Nanobody design against a bacterial peptidyl-prolyl cis-trans isomerase

A lysine near the target's C-terminus is the most distinctive residue of this site, a positive charge on a strand beside a largely nonpolar patch. The target is a bacterial peptidyl-prolyl cis-trans isomerase, or possibly one domain of it, and the binder is a nanobody. All structures and binding effects here are computed predictions, not experimental measurements.

Target sequence: MPCTEKTGCRWITTSSASIDPAVITTSSGLQYVDLVVGLGVPVAAGQTVSVHYVGSRQNGDVFDTSLTRGTPFEFTLGQGHVIQGFDEGVVGMRVGGRRRLNIPADMAYAPNPPGGAPGGPLVFDVQLLKFW

Starting nanobody: QVQLVESGGGLVQAGGSLRLSCAASGYTDSITHYGWFRQAPGKEREGVAAMDTEDGNTLYADSVKGRFTISRDKGKNTVYLQMDSLKPEDTATYYCAALVEVEEYVLELHWGQGTQVTVSS

Predicted structure:
């Protein structure tokens, strides 16, 4: 089922999970909150991960999601293959966890990015599915 | 409908070893990951190990790397935590955990009742 609402998505439901209410601001200016804390050990730079995500502008407009493509998105953490805020923001997640990233504009796409990606600050909801 | 039962905890001297077991029952074919976490009184829960059931890939907390090993007996639906070179700082209640996919990308986290490990100096 595609996730078209920020709070109504079933793909992020964990019946036994605890939610960490603390908003964390990193030294780079990235903000995040763990909506669901996952299992076990946090993932680190150098690992390959599989995620589902919903990316939106600050006004809530969804501009991209892996859910409509039907396959999780795989990438290696810390290699610059994704925008800086996403690359930094997934580090420290635990498998099964859900994290909301508030990515400032300077860690997101450049203004007027090629390919129609949104400029400005972004919000991502991310669920970590696997690690390697 | 997945249930996890830990065993193998106890009192051990520093430098010693223990092996924790976690027997999984129910719809175990849907378990995507097993893990162990621990919690000492008055402290936050700490993840110690995780294992992917498909590929066997593992992760360990830095505090236990080289000392703890997660492993699995697939035939018995049992996951283990071998704990060597134990330190008083390892004293905690240890919980087995499983991540279960109940629908496409709908995940449930299950954990057991816990087993006490006490490491005396």
């Amino acid at each position: 089922m595609p996730c078209t609402e920020k709070t109504g998505c079933r793909w992020i439901t964990t019946s036994s999970a605890s939610i960490d209410p603390a908003v964390i601001t990193t030294s780079s200016g990235l903000q995040y909150v763990d909506l669901v804390v996952g299992l076990g050990v946090p993932v680190a730079a150098g690992q390959t991960v599989s995620v589902h995500y919903v990316g939106s502008r600050q006004n809530g407009d969804v501009f991209d999601t892996s859910l409509t493509r039907g396959t999780p998105f795989e990438f290696t953490l810390g290699q610059g293959h994704v925008i800086q805020g996403f690359d930094e923001g997934v580090v420290g997640m635990r498998v099964g966890g859900r994290r909301r990233l508030n990515i400032p504009a300077d860690m997101a796409y450049a203004p007027n990015p090629p390919g129609g990606a949104p400029g400005g600050p972004l919000v991502f909801d991310v669920q970590l599915l696997k690690f390697w | 409908q997945v249930q996890l039962v830990e065993s193998g905890g106890g009192l051990v001297q520093a430098g010693g070893s223990l092996r924790l077991s976690c027997a999984a029952s129910g719809y175990t074919d849907s378990i995507t990951h097993y893990g162990w976490f621990r919690q000492a009184p008055g402290k936050e829960r700490e993840g110690v190990a995780a294992m992917d059931t498909e590929d066997g890939n593992t992760l360990y907390a830095d505090s236990v790397k080289g000392r703890f090993t997660i492993s699995r007996d697939k035939g018995k639906n049992t996951v283990y935590l071998q704990m060597d070179s134990l330190k008083p700082e390892d004293t905690a209640t240890y919980y087995c955990a499983a991540l279960v996919e109940v629908e496409e990308y709908v995940l449930e986290l299950h954990w057991g009742q816990g087993t006490q490990v006490t490491v005396s100096s």

Numbering is sequential along each chain, with no antibody scheme applied. In the starting design, which is the first lead, the binder's Asp52, Glu54 and Asp55 form salt bridges with that lysine, Lys130. Every mutation is in the binder, and each variant is built on and compared with the current lead.

Histidine in place of Asp55, in CDR2, is predicted to diminish binding. The aspartate pairs with target Lys130 and hydrogen-bonds to Trp132, whereas the variant cannot be placed on the target with confidence. Losing a negative charge beside the lysine is a plausible cause.

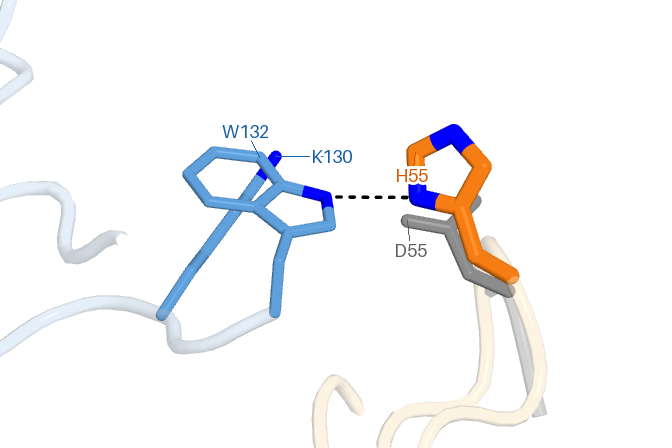
Histidine (new side chain, orange) in place of Asp55 (old side chain, gray), with target Lys130 and Trp132 in blue. The close-ups each come from a single predicted structure, whose polar contacts are dashed; a bond that most other predictions lack is treated as absent in the text.

With valine in place of His33, in CDR1, predicted affinity falls sharply. The histidine rests against target Val95 and Lys130, and a short, branched valine may lack the reach to do so. This is tentative, since the variant's modelled position is unreliable.

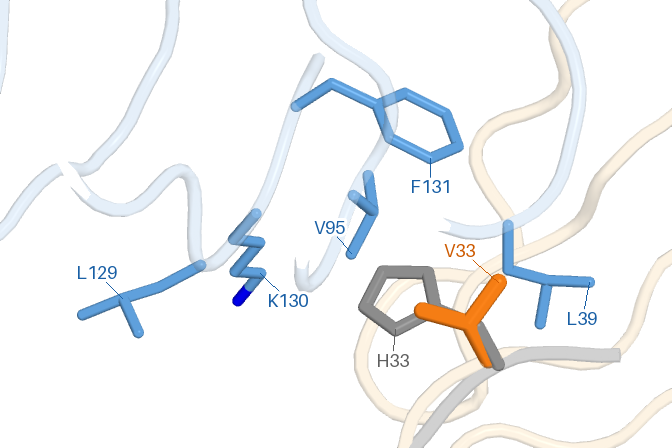
Valine in place of His33, with target Val95, Leu129 and Lys130.

Tyrosine in place of Asn57, in CDR2, is predicted to boost binding greatly. The asparagine only grazes target Phe131 and Trp132, while the tyrosine lies against Val95 and Lys130 and hydrogen-bonds to the Phe131 backbone. Its broad ring and polar tip seem well matched to this mixed surface. The nanobody also shifts, bringing its Ala50 and Leu99 onto target Leu39 and its Leu59 onto Val95. Contacts with target Phe131 (from Ala50) and Val41 (from Leu59) are lost, as is the Glu54 salt bridge. This variant becomes the current lead.

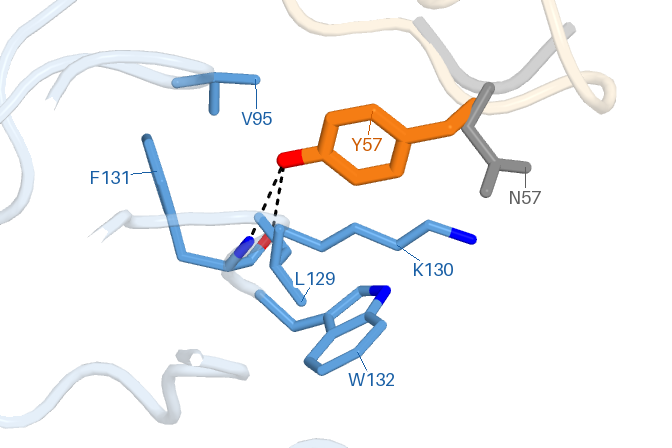
Tyrosine in place of Asn57, with the old binder laid onto the new pose, near target Val95, Lys130 and Phe131.

Phenylalanine in place of Leu107, in CDR3, ranks worse. The leucine sits against target Val36 and Arg98 and makes a backbone hydrogen bond to Thr14. The ring keeps only Val36 and adds Gln127, while binder Leu109 settles on target Leu39. Leaving Arg98 may be part of the cost.

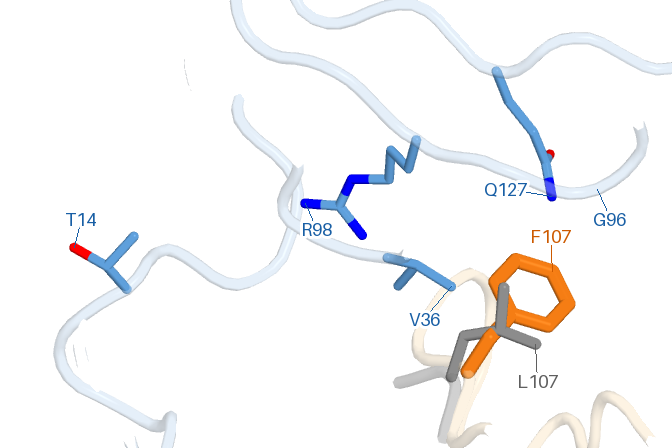
Phenylalanine in place of Leu107, with target Thr14, Val36, Arg98 and Gln127.

The next variant has asparagine in place of Tyr57, threonine in place of CDR3's Val106 and phenylalanine in place of Leu107, and predicted binding is much reduced. The tyrosine's packing and hydrogen bond disappear, and the nanobody shifts, undoing the Ala50, Leu59 and Leu99 contacts that came with it. Thr106 gives up the valine's contact with target Ile12, and Phe107 lies on target Ile12, Gln127 and Leu129. The reversion at 57 probably contributes, though the mutations cannot be separated.

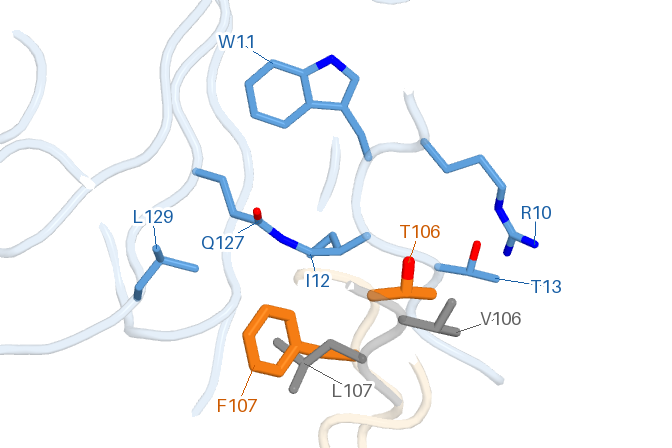
Phenylalanine in place of Leu107 and threonine in place of Val106, with the old binder laid onto the new pose, near target Ile12, Gln127 and Leu129.

Glutamine in place of Tyr57 is predicted to be very harmful. It finds no lasting contact where the ring lay on target Val95 and Lys130, suggesting that a flexible polar side chain is not enough.

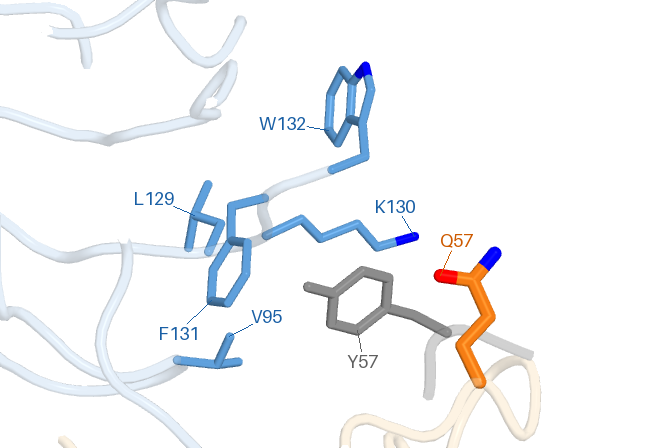
Glutamine in place of Tyr57, with target Val95, Lys130 and Phe131.

Predicted affinity falls for a CDR3 variant with valine in place of Glu104, lysine in place of Tyr105 and serine in place of Leu109. Like the tyrosine, Lys105 touches target Trp11 and makes a backbone hydrogen bond to Arg98. Positions 104 and 109 are at most on the fringe of the interface, before and after. The contacts do not explain the drop, though a positive charge near the target's arginine may be unfavorable.

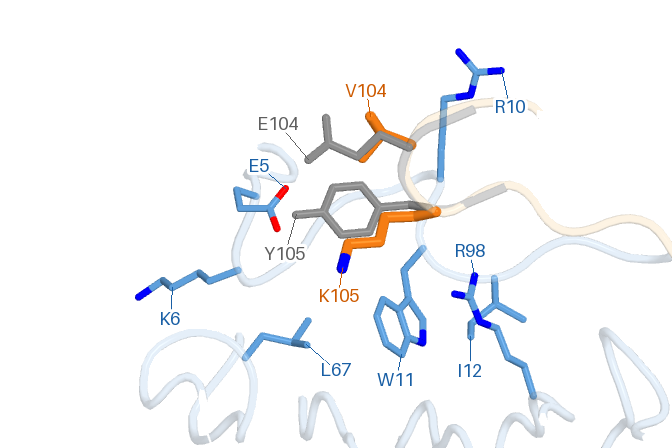
Lysine in place of Tyr105 and valine in place of Glu104, with target Arg10, Trp11 and Arg98.

Isoleucine in place of Ala97, at the base of CDR3, ranks far worse. It presses against target Leu39, which the alanine only brushes, but binder Leu99 loses its own contact with that residue. The added bulk appears to displace a more useful neighbor.

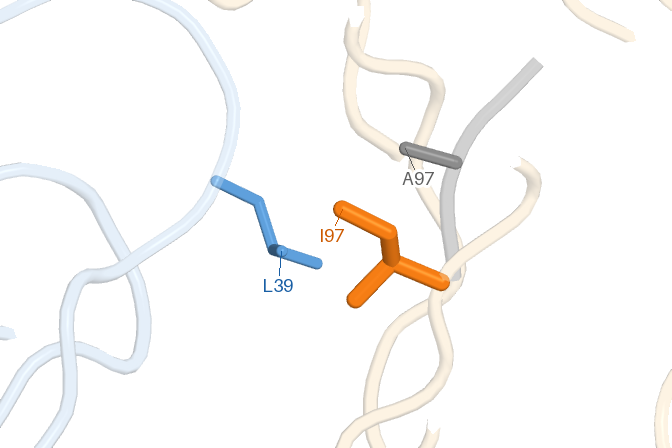
Isoleucine in place of Ala97, with target Leu39.

With aspartate in place of Leu107, predicted binding is essentially unchanged. The aspartate stays against target Val36, loses the Thr14 hydrogen bond and exchanges packing on Arg98 for a salt bridge. The charge pair may offset what is lost. The current lead stays as it is.

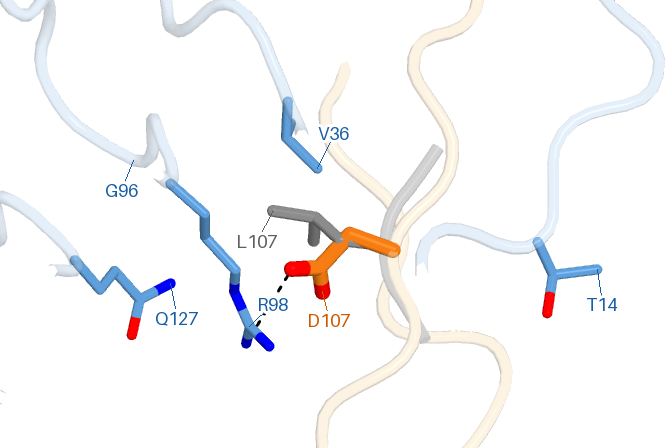
Aspartate in place of Leu107, with target Thr14, Val36 and Arg98.

Leucine in place of Tyr57 is predicted to diminish binding severely. It just reaches target Lys130, without the Val95 contact or the hydrogen bond to Phe131. Nonpolar bulk alone seems no more adequate here than polarity alone.

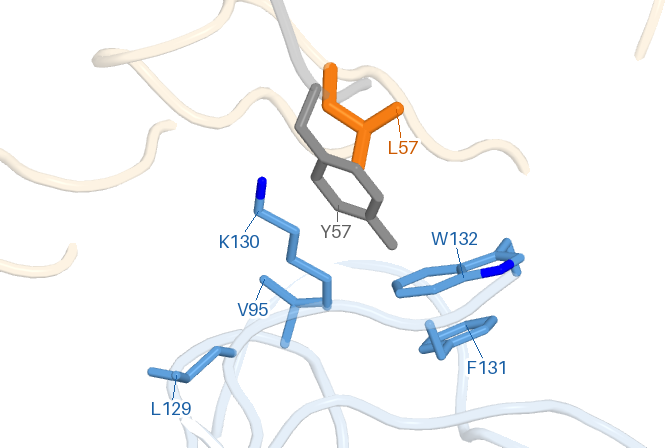
Leucine in place of Tyr57, with target Val95, Lys130 and Phe131.

Predicted affinity rises with isoleucine in place of Leu99, in CDR3. Both side chains lie against target Leu39 and Gly96, so the contacts do not account for the gain. Branching closer to the backbone may fit this nonpolar spot more snugly or steady the loop. The current lead now carries Tyr57 and Ile99.

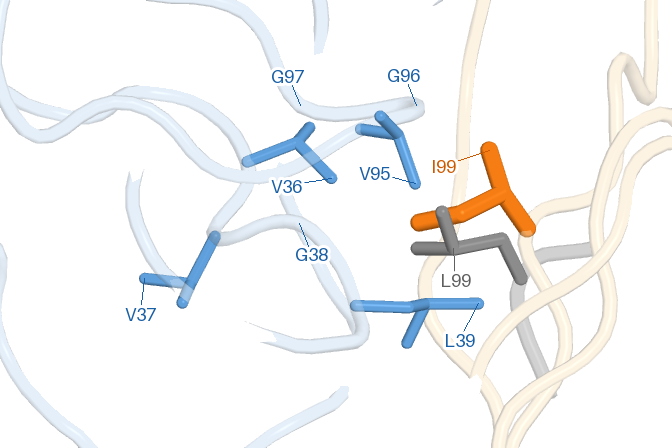
Isoleucine in place of Leu99, with target Leu39 and Gly96.

A variant with leucine in place of Tyr57, phenylalanine in place of CDR2's Leu59 and glutamate in place of CDR3's Ala98 ranks far worse. Leu57 leans on target Trp132, without the tyrosine's packing or hydrogen bond. Phe59 keeps target Val95 and Phe131 but trades Gly40 for Lys130, and Glu98 has no stable partner. Binder His33 and Trp111 gain contacts with target Leu129 and Ser16, respectively. Given the earlier result for Leu57 alone, the missing tyrosine could explain the loss, leaving the other mutations' effects unknown.

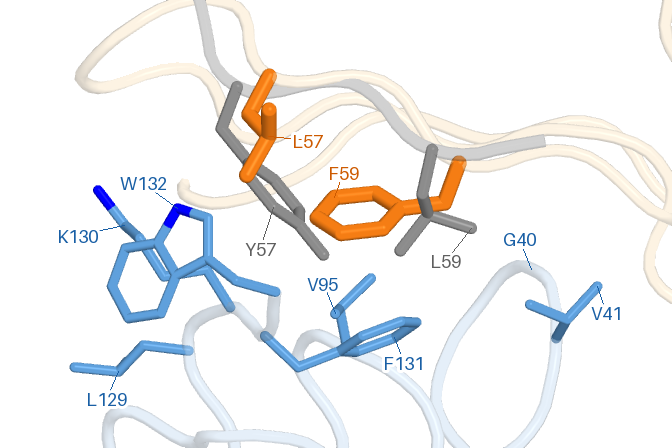
Phenylalanine in place of Leu59 and leucine in place of Tyr57, with target Val95, Lys130, Phe131 and Trp132.

Arginine in place of Glu104, threonine in place of Val106 and phenylalanine in place of Leu107 together leave predicted binding about the same. Positions 104 and 106 only skim the target in either form, and Phe107 keeps target Gln127 but leaves Arg98. As the nanobody shifts, its Tyr105 meets Gln127 and hydrogen-bonds to that residue's backbone. Gains and losses may cancel, and the variant is not carried forward.

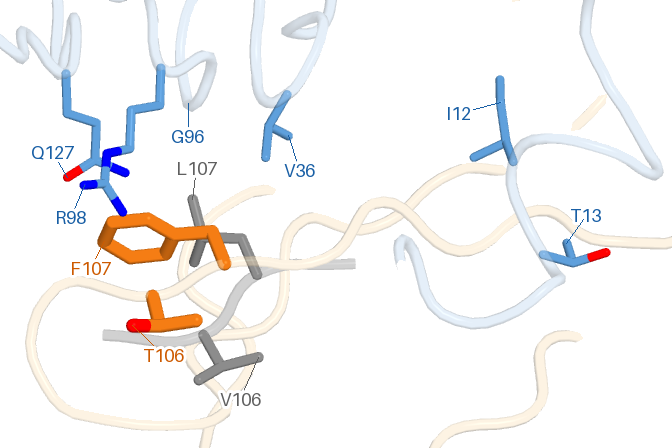
Phenylalanine in place of Leu107 and threonine in place of Val106, with target Ile12, Arg98 and Gln127.

Glutamine in place of Leu109 is predicted to be harmless, with no real gain. The leucine lightly touches target Val36, Val37 and Leu39, while the glutamine hydrogen-bonds to the Val37 backbone. At the edge of the interface, such a bond may simply replace one to water. Leu109 stays.

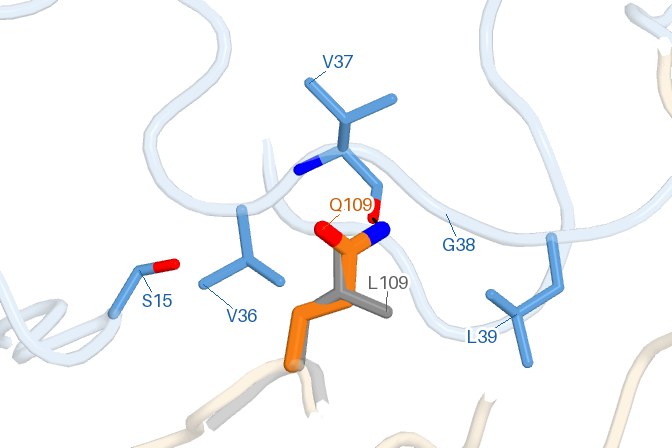
Glutamine in place of Leu109, with target Val36, Val37 and Leu39.

With tyrosine in place of Ala98, predicted binding is reduced. The alanine brushes target Leu39, but the ring makes no persistent contact. Its bulk may disturb the base of CDR3, although the contacts do not show this.

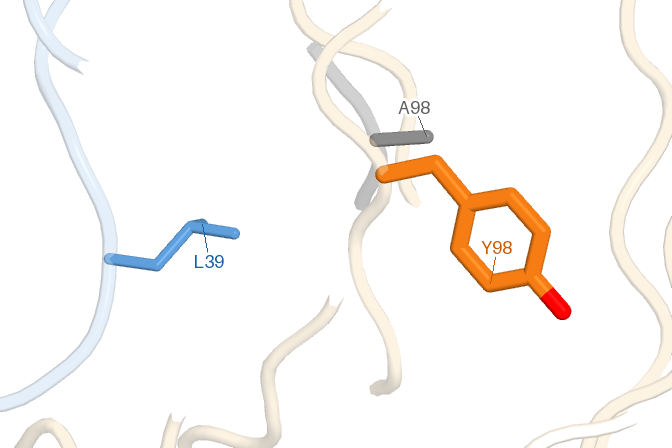
Tyrosine in place of Ala98, with target Leu39.

Predicted binding is improved by phenylalanine in place of Tyr105, threonine in place of Val106 and phenylalanine in place of Leu107. The tyrosine rests on target Pro2 and Leu67. Phe105 keeps Leu67 and the backbone hydrogen bond to Arg98, and nestles against the target's strands at His52, Tyr53, Val54, Arg98, Asp125, Val126 and Gln127. Without a hydroxyl to satisfy, the ring may be easier to bury. Thr106 stays peripheral, and Phe107 lies on target Arg98 and Gln127, as the leucine does. The earlier variant with Thr106, Phe107 and Arg104 brings no predicted gain, which points toward Phe105, but that mutation is never tested alone. All three are carried forward.

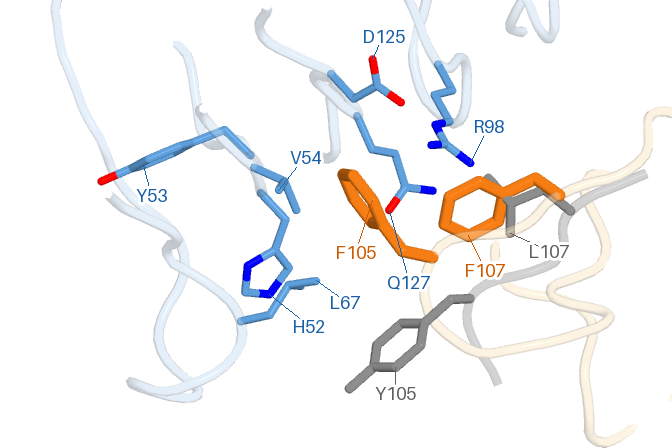
Phenylalanine in place of both Tyr105 and Leu107, with target His52, Val54, Leu67, Arg98 and Gln127.

This variant is the best design overall. With Tyr57, Ile99, Phe105, Thr106 and Phe107, it ranks far better than the start, and its interface is predicted with confidence.

Final nanobody: QVQLVESGGGLVQAGGSLRLSCAASGYTDSITHYGWFRQAPGKEREGVAAMDTEDGYTLYADSVKGRFTISRDKGKNTVYLQMDSLKPEDTATYYCAAIVEVEEFTFELHWGQGTQVTVSS

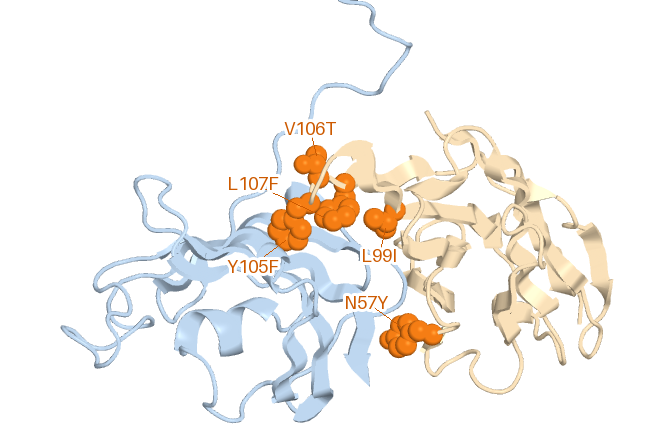
The final complex, with the target in pale blue, the binder in pale orange and side chains that differ from the start as orange spheres.

Around target Lys130, the predictions favor a binder with acidic side chains at 52 and 55, histidine at 33, and above all tyrosine at 57, which covers Val95 and the lysine while hydrogen-bonding to the Phe131 backbone. The target's Leu39, Gly40, Val95 and Gly96 take nonpolar partners, with isoleucine preferred to leucine at binder position 99 and Phe37, Ala50 and Leu59 completing the modelled packing. The strand surface around target Arg98 and Gln127 appears to suit phenylalanine at 105, at least alongside Thr106 and Phe107, while 107 and 109 can each accept a polar residue. The predictions argue against histidine at 55, valine at 33, asparagine, glutamine or leucine at 57, and bulky replacements for the binder's alanines at 97 and 98.